# A nanobody against bacterial ribosomal protein uL23

The starting design is a nanobody that meets bacterial uL23, a protein of the large ribosomal subunit, with all three CDR loops and a face of its framework.

Target sequence: MDSSYVIKKPLLTEKSTVEMETGRYSFEVDRRASKTDIKEAVEALYGVKVEGVQTQVRKERERRTRFGYVKPSPTKKAIVRLREGDVIELF

Starting design: QVQLVESGGGLVQAGGSLRLSCAASGFTFSISTMAWFRRAPGKEREFVAAIRWSSGSTYYADSVKGRFTISRDHAKNTVSLQMNSLRPEDTAVYYCAAIGLTRDSSGRRRYKIYWGQGTRVTVSA

In silico complex, binder last:
Amino acid sequence: MDSSYVIKKPLLTEKSTVEMETGRYSFEVDRRASKTDIKEAVEALYGVKVEGVQTQVRKERERRTRFGYVKPSPTKKAIVRLREGDVIELF
Amino acid sequence: QVQLVESGGGLVQAGGSLRLSCAASGFTFSISTMAWFRRAPGKEREFVAAIRWSSGSTYYADSVKGRFTISRDHAKNTVSLQMNSLRPEDTAVYYCAAIGLTRDSSGRRRYKIYWGQGTRVTVSA
Repeated sequence: MDSSYVIKKPLLTEKSTVEMETGRYSFEVDRRASKTDIKEAVEALYGVKVEGVQTQVRKERERRTRFGYVKPSPTKKAIVRLREGDVIELF
Repeated sequence: QVQLVESGGGLVQAGGSLRLSCAASGFTFSISTMAWFRRAPGKEREFVAAIRWSSGSTYYADSVKGRFTISRDHAKNTVSLQMNSLRPEDTAVYYCAAIGLTRDSSGRRRYKIYWGQGTRVTVSA
């Protein structure tokens, strides 16, 4: 998969920000991206060495509105662990 | 010792404005990014806005885009959050965060995150 389609955006939460202290970075990625696709894309995009990738497909909860239920599209999250000393400037 | 001191919180009616400020001191390393997070009662702390210290590039949560503006003052080592068109949903304790780039004992680069104690913003209907 082309690297330009793999990484959608960095995920910016309190947890993901704190995890940067241990070399871990969270991204929203293409649903179809493999762990290998994600590793290659991150290494190419930021010039770093990736030591591990974890992925999770998230199914957002339906929300009741006065017009009915809203079901958001599923998202895929990746947590990428870098070699010690490598950093990514996400913001 | 590192300190982050927030100010500018208070009570405001919906549709109103507030300006938060955060003064940073005690750093022996470069600040990479300054950010604001907020915690509503019973919820996790969530990202609001960030500004890259060197470039001035800004990033916003979707819920505040177009209403909030983050800015920095290099001379005073401060970051500010101008909050316009406030809504009751913006009620929270707002925290300043500094993302510092340091080195470990082996000289390898690593991030360290520092948090302020927070300033309360209440938006009444």

All structures and outcomes here are computed rather than measured, so each statement about binding is a prediction from a modelled interface. Residues are numbered sequentially along each chain, not by an antibody convention.

The binder's Thr33, Ala50, Arg52, Tyr59 and Ile99 gather around target Phe91. CDR3 reaches from the target helix bearing Thr17, Met20 and Glu21 to the loop bearing Glu84 and Val87. Framework residues Phe37, Arg45 and Trp115 meet target Glu14. This design is the first reference, and a mutant replaces the reference only by improving on it.

## Alanine 50 to proline and arginine 52 to serine

Together, these CDR2 mutations are predicted to be harmless. Both positions still touch target Phe91. Ser52 hydrogen-bonds to target Glu89, perhaps offsetting the loss of arginine's bonds to the backbone of Glu89 and Phe91.

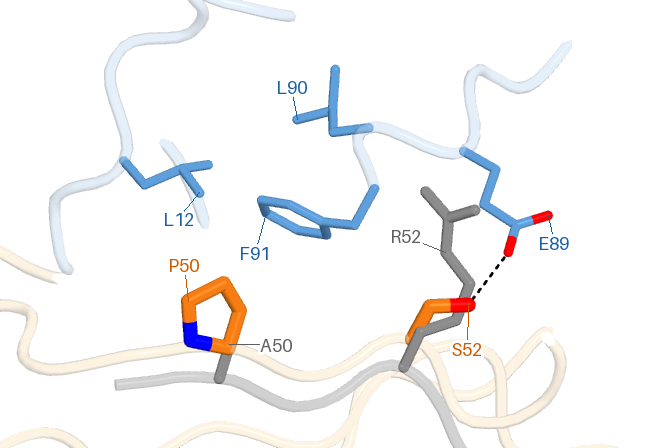
Alanine 50 to proline and arginine 52 to serine, with old side chains gray, new ones orange, and target Leu12, Glu89, Leu90 and Phe91 blue. Throughout, dashed lines are the polar contacts of just the one model drawn; only those that persist from model to model count as bonds in the text.

## Tyrosine 59 to phenylalanine and leucine 101 to arginine

This double mutant is about as likely to bind as the reference, by the model. Phe59 keeps a ring against target Phe91, while position 101 exchanges nonpolar contact with target Val87 for a salt bridge to Glu89. Binder Thr33 also gains a hydrogen bond to the Phe91 backbone, and gains and losses may cancel.

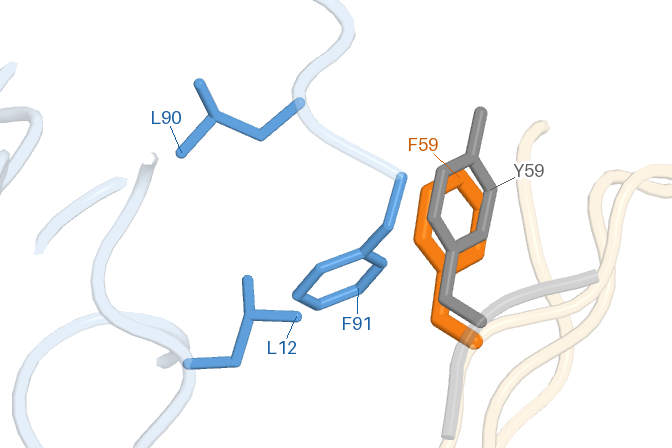
Tyrosine 59 to phenylalanine, beside target Leu12, Leu90 and Phe91.

## Arginine 108 to tyrosine

Tyrosine at this CDR3 position leaves predicted stability unchanged. It lies against target Glu84 and Gly85 as arginine does, but cannot form the salt bridge to Glu84, which suggests that the bridge is dispensable.

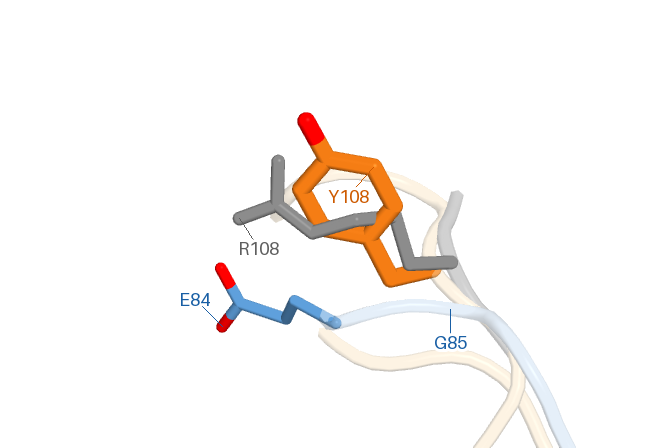
Arginine 108 to tyrosine, with target Glu84 and Gly85.

## Arginine 110 to isoleucine

Isoleucine here is predicted to be harmful. Arg110, in CDR3, only grazes target Glu21 and Val87, and its replacement makes no lasting contact. The contacts do not explain the result, though positive charge may be useful near this acidic surface.

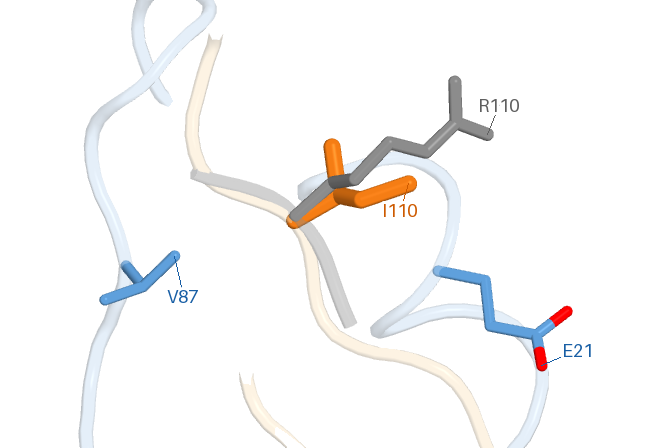
Arginine 110 to isoleucine, near target Glu21 and Val87.

## Isoleucine 113 to tyrosine

The model makes the Tyr113 mutant far less likely to bind. In the reference, Ile113 rests on Thr17 and Glu21 of the target helix, and its backbone hydrogen-bonds to Glu21. The mutant cannot be placed reliably on the target, possibly because a large ring does not fit where the backbone approaches so closely.

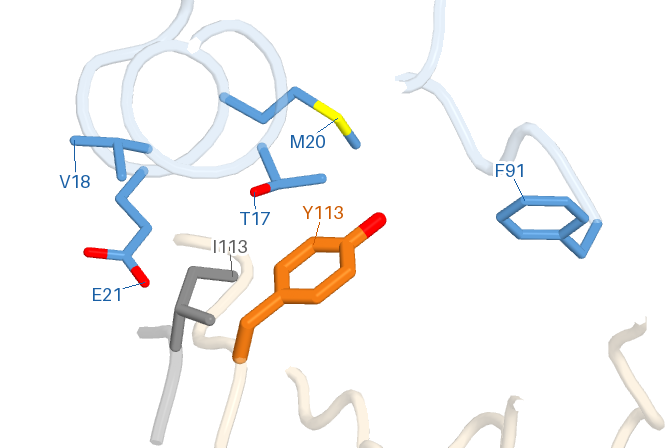
Isoleucine 113 to tyrosine, with target Thr17, Val18, Met20 and Glu21.

## Threonine 33 to phenylalanine

Phenylalanine at this CDR1 position is predicted to stabilize the complex. Threonine touches only target Phe91, whereas Phe33 also reaches target Met20. The ring probably helps by burying nonpolar surface between the target's helix and its terminal residue. This mutant becomes the reference.

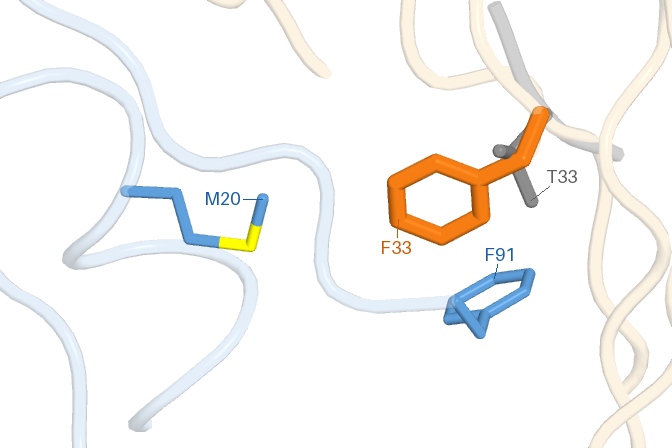
Threonine 33 to phenylalanine, with target Met20 and Phe91.

## Tyrosine 59 to isoleucine and isoleucine 113 to valine

The pair is predicted to be helpful. Ile59 retains contact with target Leu12 and Phe91 but lacks tyrosine's hydrogen bond to the Pro10 backbone. Val113 gives up target Val18 while keeping Thr17, Glu21 and the backbone hydrogen bond, and binder Phe37 gains contact with target Thr13. Smaller side chains may let the framework settle closer, although this comparison cannot separate their effects. Both join Phe33 in the new reference.

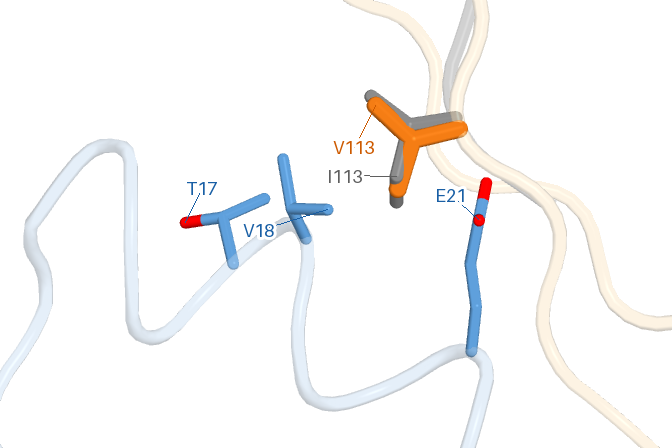
Isoleucine 113 to valine, beside target Thr17, Val18 and Glu21.

## Isoleucine 59 to valine

Shortening residue 59 to valine is predicted to be harmless. It still reaches target Leu12 and Phe91, so isoleucine's extra carbon appears to add little. The reference keeps Ile59.

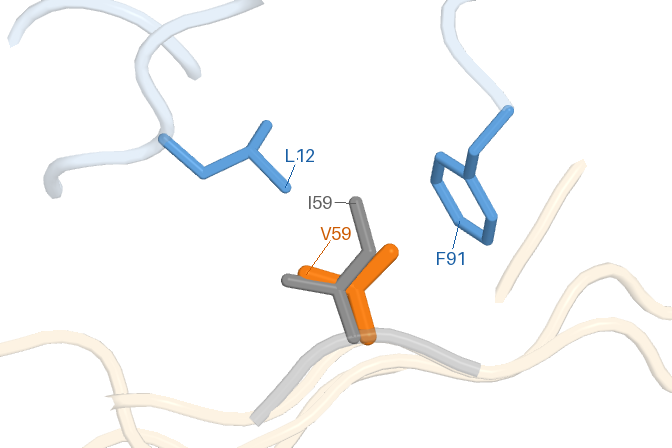
Isoleucine 59 to valine, with target Leu12 and Phe91.

## Isoleucine 59 to tyrosine

Restoring tyrosine makes no clear difference to predicted binding. It keeps target Leu12 and Phe91, touches Pro10 and hydrogen-bonds to its backbone, while binder Arg52 gains a bond to the backbone of target Leu90. Because this reversal costs nothing evident, Val113 is the likelier source of the paired mutations' benefit.

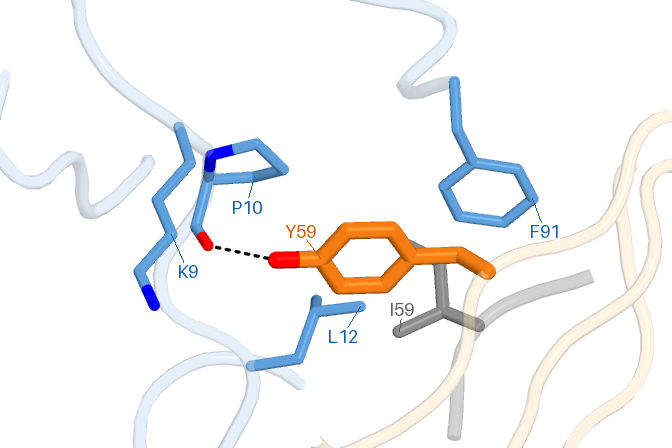
Isoleucine 59 to tyrosine, with target Lys9, Pro10, Leu12 and Phe91.

## Serine 32 to histidine and isoleucine 99 to tryptophan

These mutations are predicted to destabilize the complex greatly. Unlike serine, His32 touches target Glu89 and hydrogen-bonds to it, and Trp99 meets target Thr17 as isoleucine does. The contacts leave the decline unexplained. Tryptophan may crowd the interface, but neither mutation is tested alone.

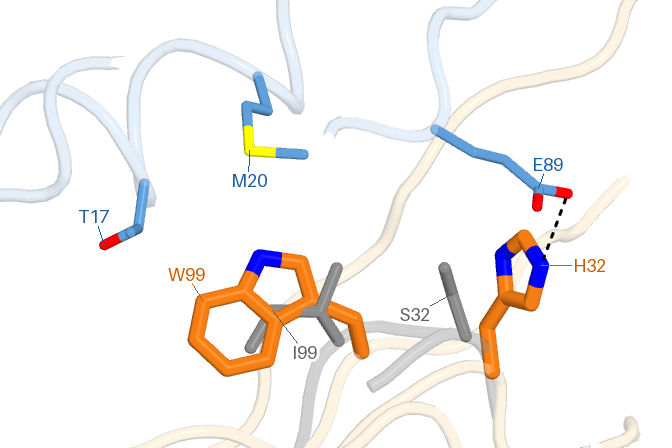
Serine 32 to histidine and isoleucine 99 to tryptophan, with target Thr17, Met20 and Glu89.

## Isoleucine 59 to threonine

With threonine at 59, the nanobody is about equally likely to bind, by the model. The small polar side chain loses target Leu12 but stays on Phe91. Binder Phe47 also covers Leu12, which may soften the loss.

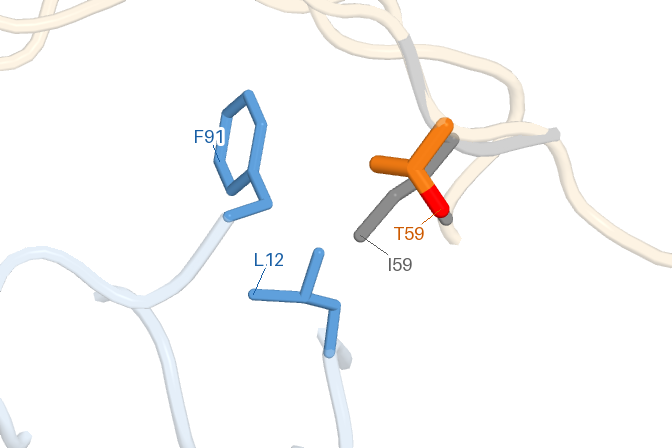
Isoleucine 59 to threonine, near target Leu12 and Phe91.

## Isoleucine 59 to leucine

Leucine is predicted to be harmless here. It keeps target Leu12 and loses Phe91, the converse of threonine, so neither contact from this position seems essential by itself.

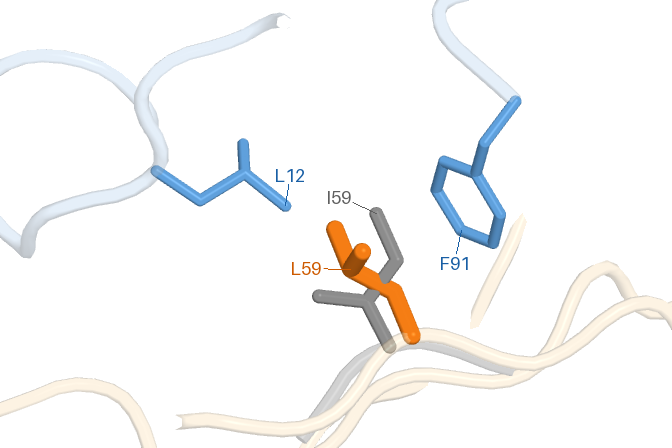
Isoleucine 59 to leucine, beside target Leu12 and Phe91.

## Phenylalanine 33 to alanine and lysine 112 to isoleucine

By the model, this mutant is less likely to bind. Ala33 touches target Phe91 but falls short of Met20, and new contacts with Phe91 from binder Phe47 and Ile99 do not compensate. Residue 112 only brushes target Glu21 in either form. Losing Met20 is a plausible cause, though removing lysine's charge may contribute.

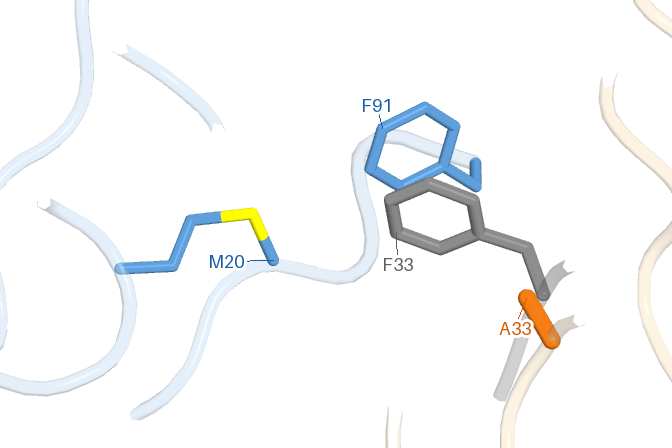
Phenylalanine 33 to alanine, with target Met20 and Phe91.

## Alanine 50 to valine and leucine 101 to arginine

The combination is predicted to be harmful. Val50 stays on target Phe91, and Arg101 keeps target Val87 while adding a salt bridge to Glu89. Binder Phe33, however, trades target Met20 for Glu89. That shift may explain why this pair is costly when Arg101 is tolerated in the earlier mutant lacking Phe33, but Val50 could equally be responsible.

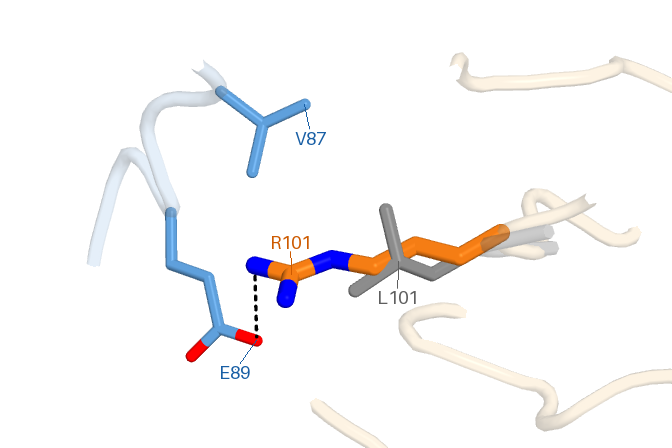
Leucine 101 to arginine, with target Val87 and Glu89.

## Phenylalanine 33 to asparagine and valine 113 to glutamate

Severe destabilization is predicted for this pair, and no dependable bound arrangement emerges. Asparagine removes the ring that spans target Met20 and Phe91. Glutamate would put negative charge where valine rests on target Thr17 and the acidic Glu21. Either change could account for the result.

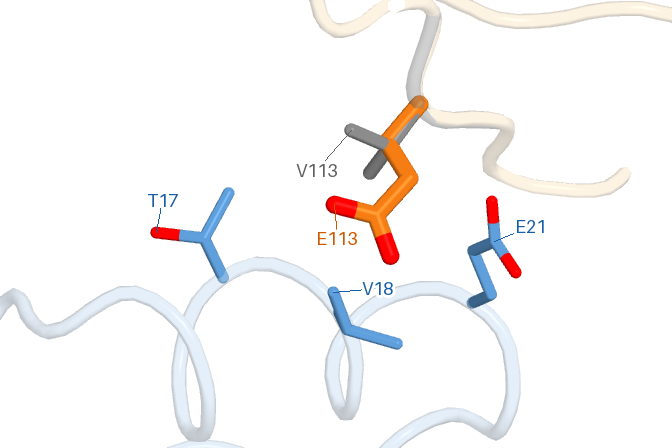
Valine 113 to glutamate, laid onto the reference's pose beside target Thr17, Val18 and Glu21.

## Tyrosine 111 to phenylalanine

Removing this CDR3 hydroxyl is predicted to be harmless. The ring remains against target Met20, Tyr25 and Val87. The hydrogen bond to the backbone of target Ile88 gives way to simple packing with that residue, apparently an even exchange.

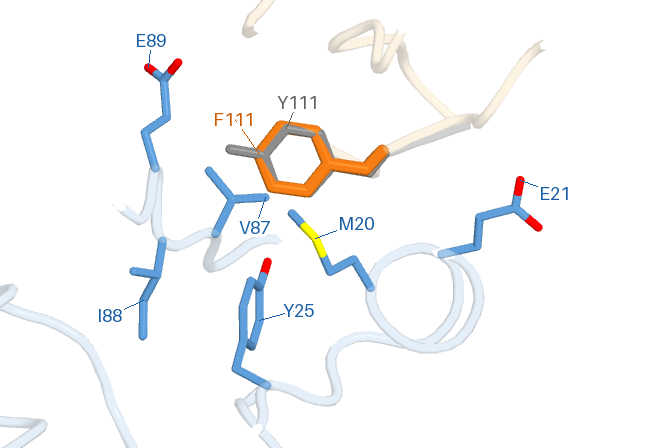
Tyrosine 111 to phenylalanine, among target Met20, Tyr25, Val87 and Ile88.

## Arginine 108 to threonine and tyrosine 111 to asparagine

Predicted stability is about the same with both mutations. Thr108 touches target Glu84 but loses the salt bridge and Gly85. Asn111 gives up target Val87 and the Ile88 bond, and binder Leu101 also leaves Val87. However, Asn111 stays on target Met20 and hydrogen-bonds to its backbone and to target Tyr25, so polar contacts may replace the lost packing. The reference stands.

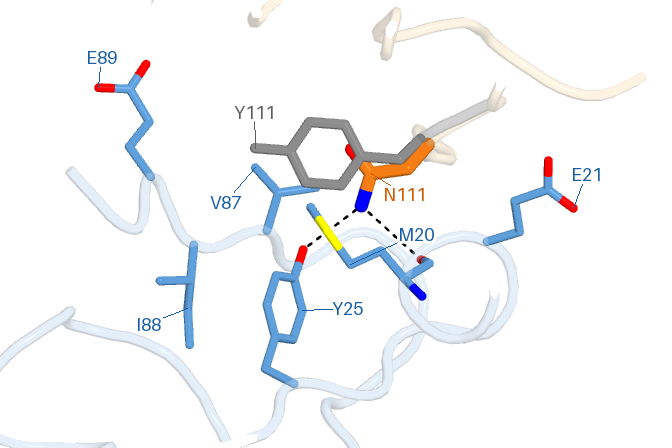
Tyrosine 111 to asparagine, among target Met20, Tyr25, Val87 and Ile88.

## The final design and what uL23 favors

The best design carries threonine 33 to phenylalanine, tyrosine 59 to isoleucine and isoleucine 113 to valine. By the model it is more likely to bind than the starting design, and its interface is predicted with moderate confidence.

Final design: QVQLVESGGGLVQAGGSLRLSCAASGFTFSISFMAWFRRAPGKEREFVAAIRWSSGSTIYADSVKGRFTISRDHAKNTVSLQMNSLRPEDTAVYYCAAIGLTRDSSGRRRYKVYWGQGTRVTVSA

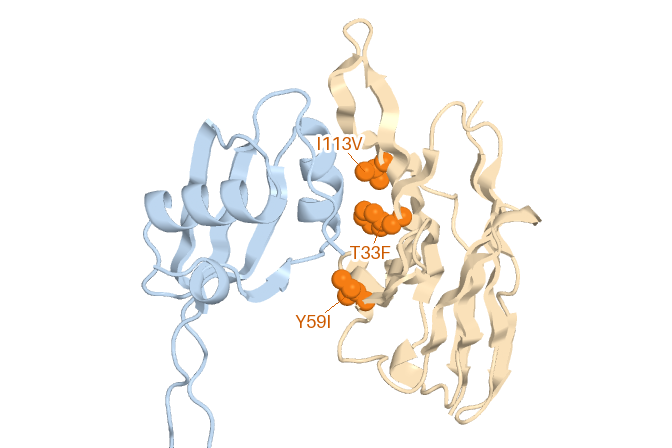
The final complex, with the target pale blue, the binder pale orange and side chains that differ from the start as orange spheres.

The predictions favor a large nonpolar ring at binder position 33, spanning target Met20 and Phe91, and a compact nonpolar residue at 113, whose backbone bonds to target Glu21. Framework contacts with target Leu12, Glu14 and Thr17 complete the interface, although the residues making them are never mutated. Arginine is preferred to isoleucine at 110, and in the final model it forms a salt bridge with target Glu84.

Binder positions 59, 108 and 111 accept varied side chains, and an added hydrogen bond or salt bridge does not reliably improve predicted binding. The predictions argue against tyrosine at 113 and, less certainly because the evidence comes from paired mutations, against glutamate at 113, small residues at 33, His32 with Trp99, and Val50 with Arg101.